Designing an antibody against a bacterial HEPN domain protein

Our target is a HEPN domain-containing protein from bacteria, possibly just one domain of it. The site spans helices and loops, mixing hydrophobic side chains with charged ones.

Here is the target: MSLEESERKELISYRLDEARETIADVQLLIDNDRLRAAVNRIYYGMFYSLLALGLAYQFETSKHQQLLGWFNKNFIHEGLIDPKFGKIINKASNRRTQGDYESYVEFNKEVILEMFVEMQEFISEIERCLNQE

And here is our starting antibody Fv: VH: QVQLVQSGAEVKKPGASVKVSCKASGYGLILQAYHWVRQAPGQGLEWMGRISLYYGNTKYAPRLQDRVTMTRDTSTSTVYMELSSLRSEDTAVYYCARGDGAGAGPGGYWGQGTTVTVSS VL: DVVMTQSPLSLPVTLGQPASISCKSSQSLLDSQGDNDVNWFQQRPGQSPRRLIYEASNRASGVPDRFSGSGSGTDFTLKISRVEAEDVGVYYCMQSLSTLKTFGQGTRLEIK

Predicted starting complex, target first:
């Protein structure tokens, strides 16, 4: 294993750790009725796991639309991952945008709990794909 | 090094079926598509379809969808292409190729090809 | 299906001279990311195809810099700045915008 390959694997692990830490953050925010913040962290947790996927396929970007577009083009559209995961992250991205710019948007706790389950499914699937040999 | 090794040449009669295997070795991520591309003698390349290794889902070229079946065995990293109701026009070299994340479709890893001859 | 049309189909070239191959698609290949989903493959006599170019202009690993790709929308070009003997073979464009991949007819490059 080259030094560059070893460094990439460490960065992948770091991004997956960020995603998992975000799961704990979401639980805490929901427990304290911080629902708008929870929606934001749901999206970012999945975004971090996609950054890890990008590193594994040697695609790097800090731009949300580029990363989501890359994932949709190369994995969802091509049938390489269950299309439900495209729906999950797109829904979270839209809700994050609504929460960031629309102060009158009300967040239903039941919906957020559903999104939290979906977030955990998403991150778990990305992890499983990256840990296969 | 990723290597794709295909099964050996086949001679078939019209109406029979052929099943070609493609075994991958070397490092690879599980979210990989394996494409089948054929080339009749003196002709160009024809994309036949692909199968995803992880989920096993397929997409076939419309011209062939009634006769082609692709399967995989994740435990041996092997994909299969079966073509039924063979005709003389199916005489070709059959290639497997792997995607590589640089774009959709067959990428930088190709098998050596399998010659299938259909003759009466 | 997206139709890919190559020209010329036969291309005799003098060693050391440039070569240019055109590929036209029946529809725009520009994706939502701003990339043109065109690939170029080389097939030397008796060998499996190898990818030269992806996303219209990116050279694949190990491909000499004398190969370059350009174009957008429906019109794409593969160029070889100085043809070498090892470049003899058939060149194919392929669109990957659709889940149904399609190749051009091929261009046979020969040394005259």
């Amino acid at each position: 294993m080259s030094l560059e390959e070893s460094e990439r694997k460490e960065l992948i692990s770091y991004r997956l750790d960020e995603a998992r830490e975000t799961i704990a953050d979401v639980q805490l925010l929901i427990d304290n009725d911080r629902l708008r913040a929870a929606v934001n962290r749901i999206y970012y947790g999945m975004f971090y796991s996609l950054l890890a996927l990008g590193l594994a396929y040697q695609f790097e970007t800090s731009k949300h639309q580029q990363l989501l577009g890359w994932f949709n083009k190369n994995f969802i559209h091509e049938g390489l991952i269950d299309p439900k995961f495209g729906k999950i992250i797109n829904k979270a991205s839209n809700r994050r945008t609504q929460g960031d710019y629309e102060s009158y948007v009300e967040f239903n706790k039941e919906v957020i709990l559903e999104m939290f389950v979906e977030m955990q499914e998403f991150i778990s699937e990305i992890e499983r794909c990256l840990n296969q040999e | 090094q990723v290597q794709l090794v295909q099964s050996g040449a086949e001679v078939k009669k019209p109406g029979a079926s052929v099943k070609v295997s493609c075994k991958a070795s070397g490092y690879g991520l599980i979210l990989q598509a394996y494409h089948w591309v054929r080339q009749a003698p003196g002709q160009g390349l024809e994309w036949m379809g692909r199968i995803s290794l992880y989920y096993g889902n397929t997409k076939y070229a419309p011209r062939l969808q009634d006769r082609v079946t692709m399967t995989r065995d994740t435990s041996t990293s092997t994909v299969y292409m079966e073509l039924s109701s063979l005709r003389s026009e199916d005489t070709a070299v059959y290639y497997c190729a792997r995607g590589d994340g640089a774009g959709a479709g067959p990428g930088g890893y190709w098998g050596q090809g399998t010659t299938v001859t259909v003759s009466s | 299906d997206v139709v890919m049309t190559q020209s010329p189909l036969s291309l005799p070239v003098t060693l050391g001279q440039p070569a240019s191959i055109s590929c036209k698609s029946s529809q725009s290949l520009l994706d939502s990311q701003g990339d043109n989903d065109v690939n170029w493959f080389q097939q030397r006599p008796g060998q499996s195809p190898r990818r030269l170019i992806y996303e219209a202009s990116n050279r694949a690993s190990g491909v000499p810099d004398r190969f370059s790709g350009s174009g957008s929308g429906t019109d794409f070009t593969l160029k070889i700045s100085r043809v070498e003997a090892e470049d003899v073979g058939v060149y194919y464009c392929m669109q990957s915008l659709s889940t149904l991949k399609t190749f051009g007819q091929g261009t046979r490059l020969e040394i005259k």

Every structure and effect here comes from computation, and none from experiment. Numbering runs sequentially along each chain, without an antibody scheme. Antibody residues are labelled heavy or light; all others belong to the target.

1. Predicted binding, given heavy p.Leu29Ser and heavy p.Ala104Pro, drops sharply. At the start, heavy Leu29 in CDR-H1 rests against the target's Ala56 and Tyr57, and heavy Ala104 in CDR-H3 against Glu78. Serine gives up hydrophobic surface and proline restricts the backbone, but this variant cannot be placed reliably on the target, so we have no new contacts to interpret. We keep the starting design.

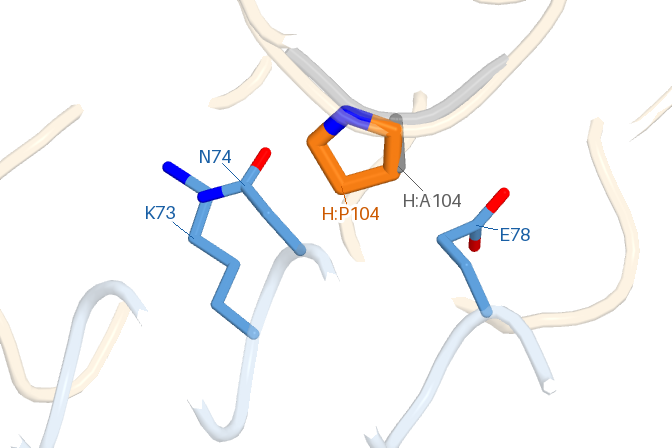
Heavy p.Ala104Pro is shown near Lys73, Asn74 and Glu78, with the old side chain gray, the new one orange and target residues blue. In every panel, a dashed line is a polar contact in that particular model; the discussion ignores those that don't recur across predictions.

2. What heavy p.Ile30Arg and heavy p.Asn57Arg produce is weaker predicted binding. Heavy Ile30 in CDR-H1 lies against Cys129 and Gln132, whereas arginine finds no lasting partner. In CDR-H2, heavy position 57 trades a hydrogen bond to the Gly79 backbone for contact with Pro83. The heavy Gly105 backbone gains a bond to Glu78, apparently too little compensation. We keep neither edit.

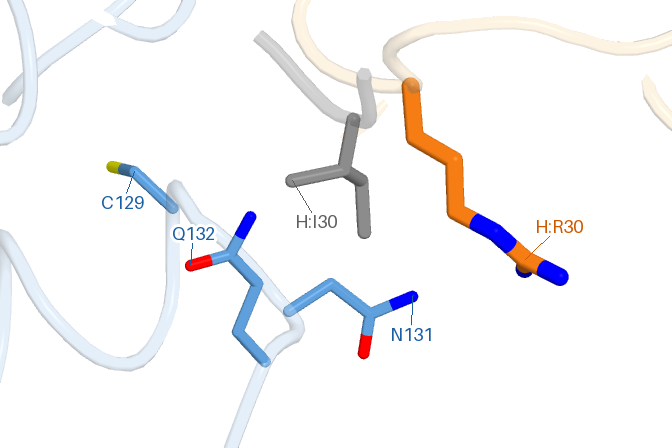
Heavy p.Ile30Arg is shown with target Cys129, Asn131 and Gln132.

3. With the running best as the baseline, pairing heavy p.Ala104Pro with light p.Gln33Asn raises predicted affinity. The proline touches Lys73 as well as Glu78. In CDR-L1, the shorter amide stays against Gly69 and adds a hydrogen bond to its backbone. The heavy Gly103 backbone also bonds to Asn74, while light Thr99 eases away from His77. Proline may steady its loop, though we cannot divide the credit. Both edits go forward, and the serine becomes the likelier cause of our first result.

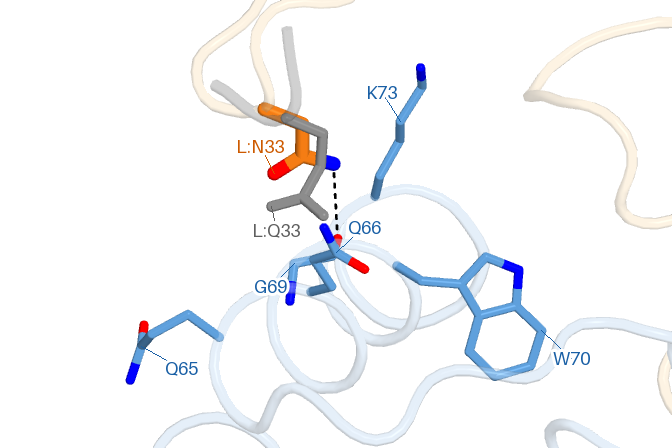
Light p.Gln33Asn is shown with target residues including Gly69, Trp70 and Lys73.

4. Modelled binding, given light p.Glu55Leu and light p.Thr99Lys, stays about level. Light Glu55 in CDR-L2 forms a salt bridge with Lys73, which leucine only grazes. In CDR-L3, lysine settles against His77, which threonine scarcely reaches. Perhaps gain offsets loss, or perhaps the other acidic residues around Lys73 suffice. The running best stands.

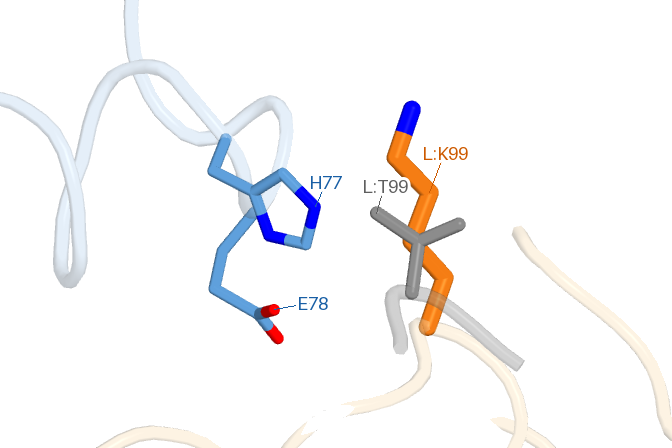
Light p.Thr99Lys is shown with target His77 and Glu78.

5. What heavy p.Gly105Ala and light p.Asn33Arg produce is weaker computed binding. Heavy Gly105 in CDR-H3 brushes Glu78, and alanine holds no contact. Arginine at light position 33 still touches Gly69 but loses the backbone hydrogen bond, and it presses a positive charge close to Lys73. The lost bond and the repulsion plausibly explain the decline. We leave both edits behind.

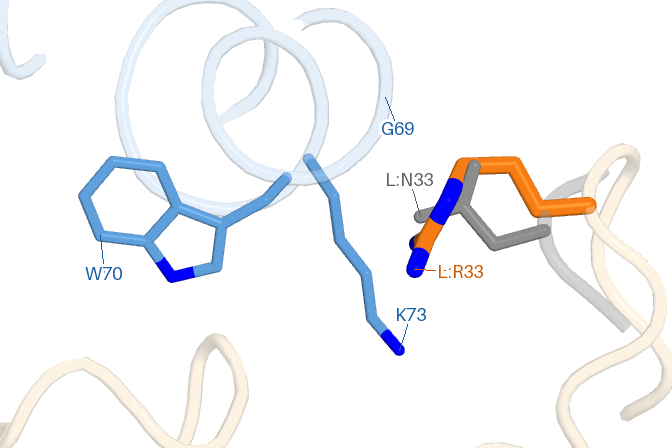
Light p.Asn33Arg is shown with target Gly69, Trp70 and Lys73.

6. Against the running best, heavy p.Gly101Ser with light p.Asp37Lys greatly lowers predicted affinity. Beforehand, heavy Gly101 in CDR-H3 skims Tyr57, Trp70 and Asn74, and light Asp37 in CDR-L1 makes a salt bridge with Lys73. The variant yields no trustworthy complex. Reversing a charge beside that lysine is a natural suspect, but replacing glycine could also disturb the heavy loop. Neither edit stays.

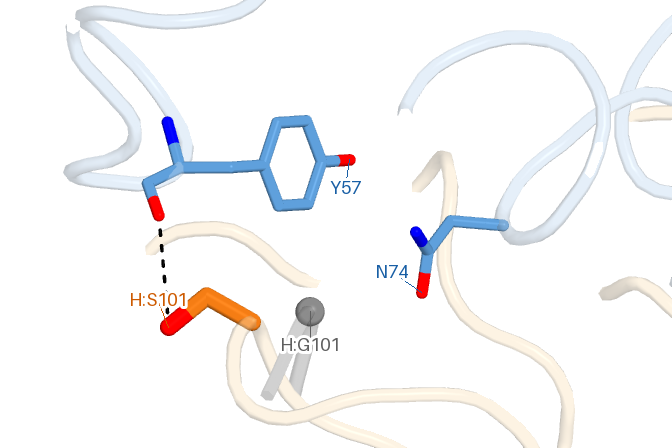
Heavy p.Gly101Ser is shown with target Tyr57 and Asn74.

7. Expected binding, given heavy p.Gln32Asn and heavy p.Ala102Ile, rises. In CDR-H1, glutamine only grazes Tyr57 and Leu80, while asparagine hydrogen-bonds to Tyr57. In CDR-H3, isoleucine just reaches Tyr57 and Asn74, where alanine has no stable contact. Meanwhile, heavy Arg50 meets Leu80, and the heavy Leu31 backbone loses its bond to Tyr57. This mixed exchange offers no single cause. We carry both edits forward.

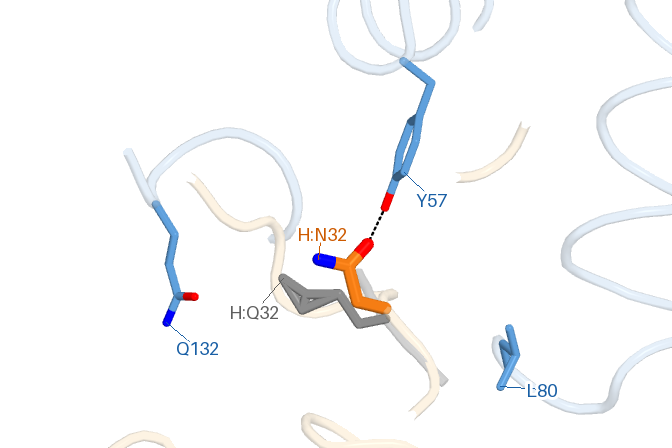
Heavy p.Gln32Asn is shown with target Tyr57, Leu80 and Gln132.

8. What light p.Asp31Asn and light p.Ser98Phe produce is far weaker predicted binding. Neutralizing light Asp31 in CDR-L1 reduces its salt bridge with Lys73 to a faint touch. In CDR-L3, serine brushes Glu78, while phenylalanine finds no consistent partner. Heavy Arg50 also leaves Leu80. The cost could come from lost charge, poorly accommodated bulk, or both. We discard the pair.

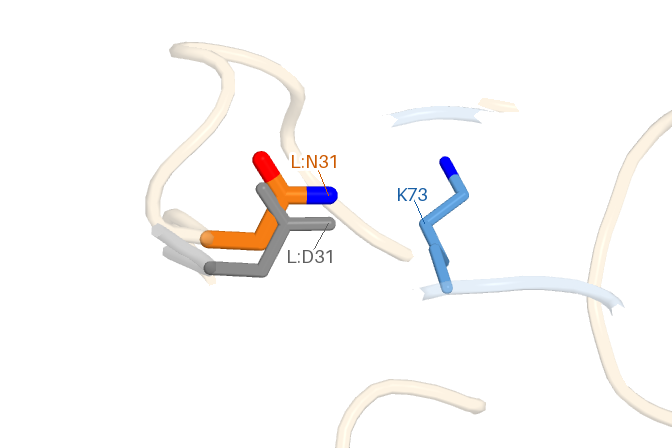
Light p.Asp31Asn is shown with target Lys73.

9. Relative to the running best, heavy p.Ala33Val with heavy p.Ile102Phe lowers modelled affinity. In CDR-H1, valine sits against Leu80 just as alanine does. Phenylalanine exchanges marginal contact with Tyr57 and Asn74 for marginal contact with Gln58. Notice that heavy Leu29 loses Ala56 and Tyr57, suggesting that the added bulk shifts CDR-H1. We keep the smaller residues.

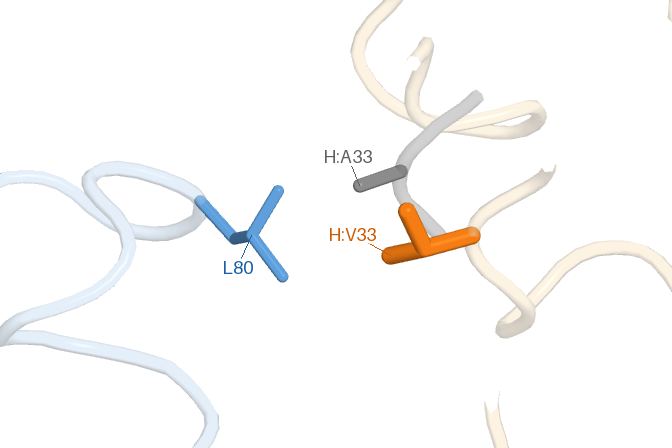
Heavy p.Ala33Val is shown with target Leu80.

10. Computed binding, given heavy p.Ile30Met and light p.Asp37Glu, stays roughly level. Methionine keeps Cys129 but lets go of Gln132, and heavy Tyr54 gains contact with Cys129. Glutamate preserves the salt bridge to Lys73 and also leans against it. Both edits conserve side-chain character, which probably explains the tolerance. The running best is unchanged.

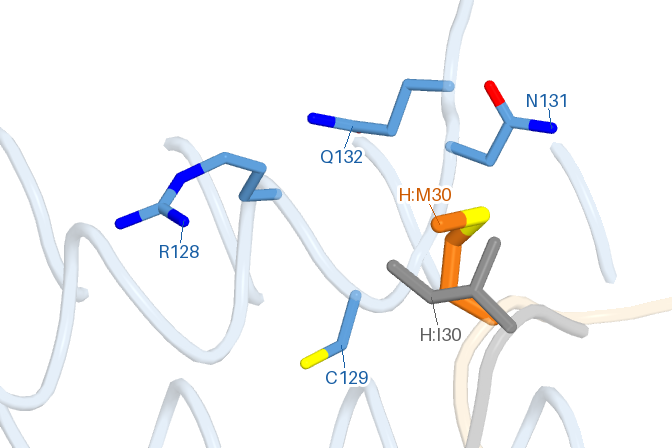
Heavy p.Ile30Met is shown with target Arg128, Cys129, Asn131 and Gln132.

11. What heavy p.Tyr55Arg and heavy p.Gly103Ala produce is tighter predicted binding. In CDR-H2, arginine retains tyrosine's contact with Leu80 and Ile81, as its long hydrocarbon stem allows, but hydrogen-bonds to the Gly79 backbone instead of Glu125. Neighbouring heavy Tyr54 now touches and bonds to Glu125. In CDR-H3, alanine preserves glycine's backbone bond to Asn74. Heavy Leu31 regains its bond to Tyr57, though heavy Arg50 leaves Leu80. The benefit may lie in this rearranged network, and both edits go forward.

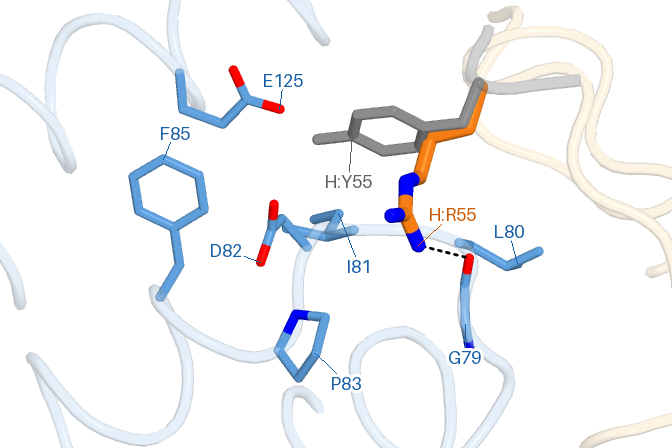
Heavy p.Tyr55Arg is shown with target residues including Gly79, Leu80, Ile81 and Glu125.

12. Compared with the running best, heavy p.Gly28Glu with light p.Glu55Arg keeps predicted affinity near baseline. In CDR-H1, glutamate just reaches Gln132, where glycine has no partner. Arginine gives up the Lys73 salt bridge without replacing it. Heavy Leu31 gains Leu53, while the backbone bonds from heavy Leu31 to Tyr57 and heavy Ala103 to Asn74 disappear. The contacts do not fully explain the tie, but light Glu55 again looks dispensable. We adopt neither edit.

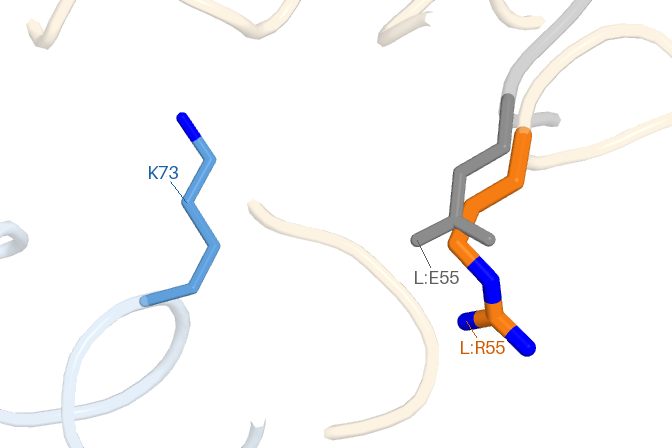
Light p.Glu55Arg is shown with target Lys73.

13. Modelled binding, given heavy p.Asn32Val and light p.Asp31Tyr, stays about level. By now heavy Asn32 only grazes Tyr57 and Leu80, as does valine. Tyrosine replaces the Lys73 salt bridge with packing, light Asn33 loses its hold on Gly69, and heavy Leu31 gains Leu53. So charge at light position 31 seems replaceable: a ring against the lysine may compensate where asparagine cannot. The running best remains.

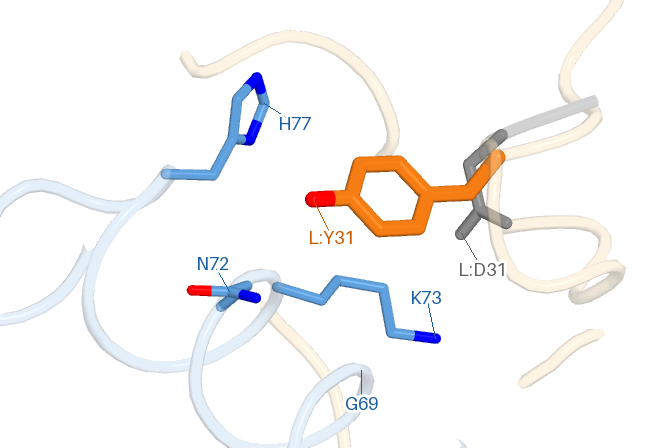
Light p.Asp31Tyr is shown with target Gly69, Asn72, Lys73 and His77.

14. What heavy p.Leu31Arg and heavy p.Gly101His produce is weaker expected binding. Heavy Leu31 in CDR-H1 nestles among Phe75, Leu80, Ile81 and Cys129, its backbone bonded to Tyr57. Arginine bonds to the Leu80 backbone and forms a salt bridge with Glu125, but of the old interactions retains only Cys129. Histidine keeps glycine's current backbone bond to Trp70 and adds contact with Tyr57 and Phe75. Elsewhere, heavy Ala33 leaves Leu80, and heavy Tyr54 stops resting on Glu125 and Arg128. Lost packing probably outweighs the gains, and we keep neither edit.

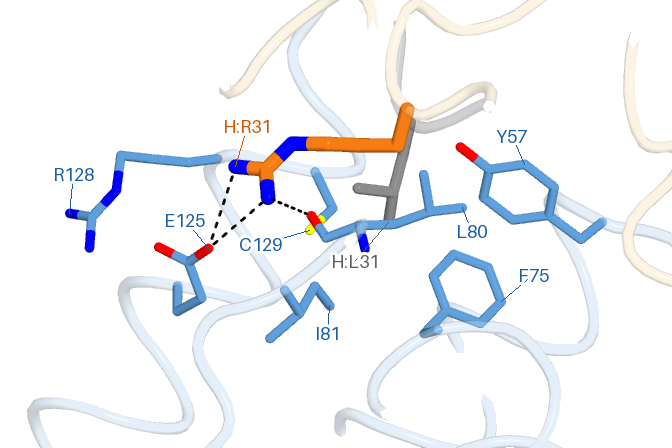
Heavy p.Leu31Arg is shown with target residues including Phe75, Leu80, Ile81, Glu125 and Cys129.

Our overall best is variant 11, predicted to bind far better than the start. It carries heavy p.Gln32Asn, p.Tyr55Arg, p.Ala102Ile, p.Gly103Ala and p.Ala104Pro, plus light p.Gln33Asn.

Here is its sequence: VH: QVQLVQSGAEVKKPGASVKVSCKASGYGLILNAYHWVRQAPGQGLEWMGRISLYRGNTKYAPRLQDRVTMTRDTSTSTVYMELSSLRSEDTAVYYCARGDGIAPGPGGYWGQGTTVTVSS VL: DVVMTQSPLSLPVTLGQPASISCKSSQSLLDSNGDNDVNWFQQRPGQSPRRLIYEASNRASGVPDRFSGSGSGTDFTLKISRVEAEDVGVYYCMQSLSTLKTFGQGTRLEIK

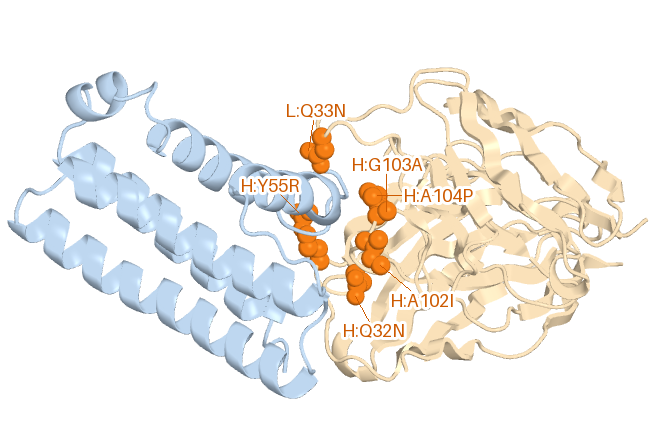
The final complex shows the target in pale blue and the antibody in pale orange, with side chains that differ from the start as orange spheres.

So what does this target want? Edits come in pairs, so each preference is an inference. The predictions favor leucine at heavy 29 against Ala56 and Tyr57, leucine at heavy 31 in the hydrophobic patch around Phe75, a nonpolar residue at heavy 30, and a small one at heavy 33. They favor hydrogen bonds to the target's backbone, from heavy Arg55 and heavy Asn57 to Gly79 and from light Asn33 to Gly69, along with heavy Pro104 against Lys73 and Glu78.

Around Lys73, the favored design has acids at light 31, 35 and 37, although light 31 can accept tyrosine, light 35 is untested, and nearby light 55 is permissive. The predictions discourage positive charge at light 33 or 37, polar replacements at heavy 29 through 31, and possibly bulky rings at heavy 102 or light 98.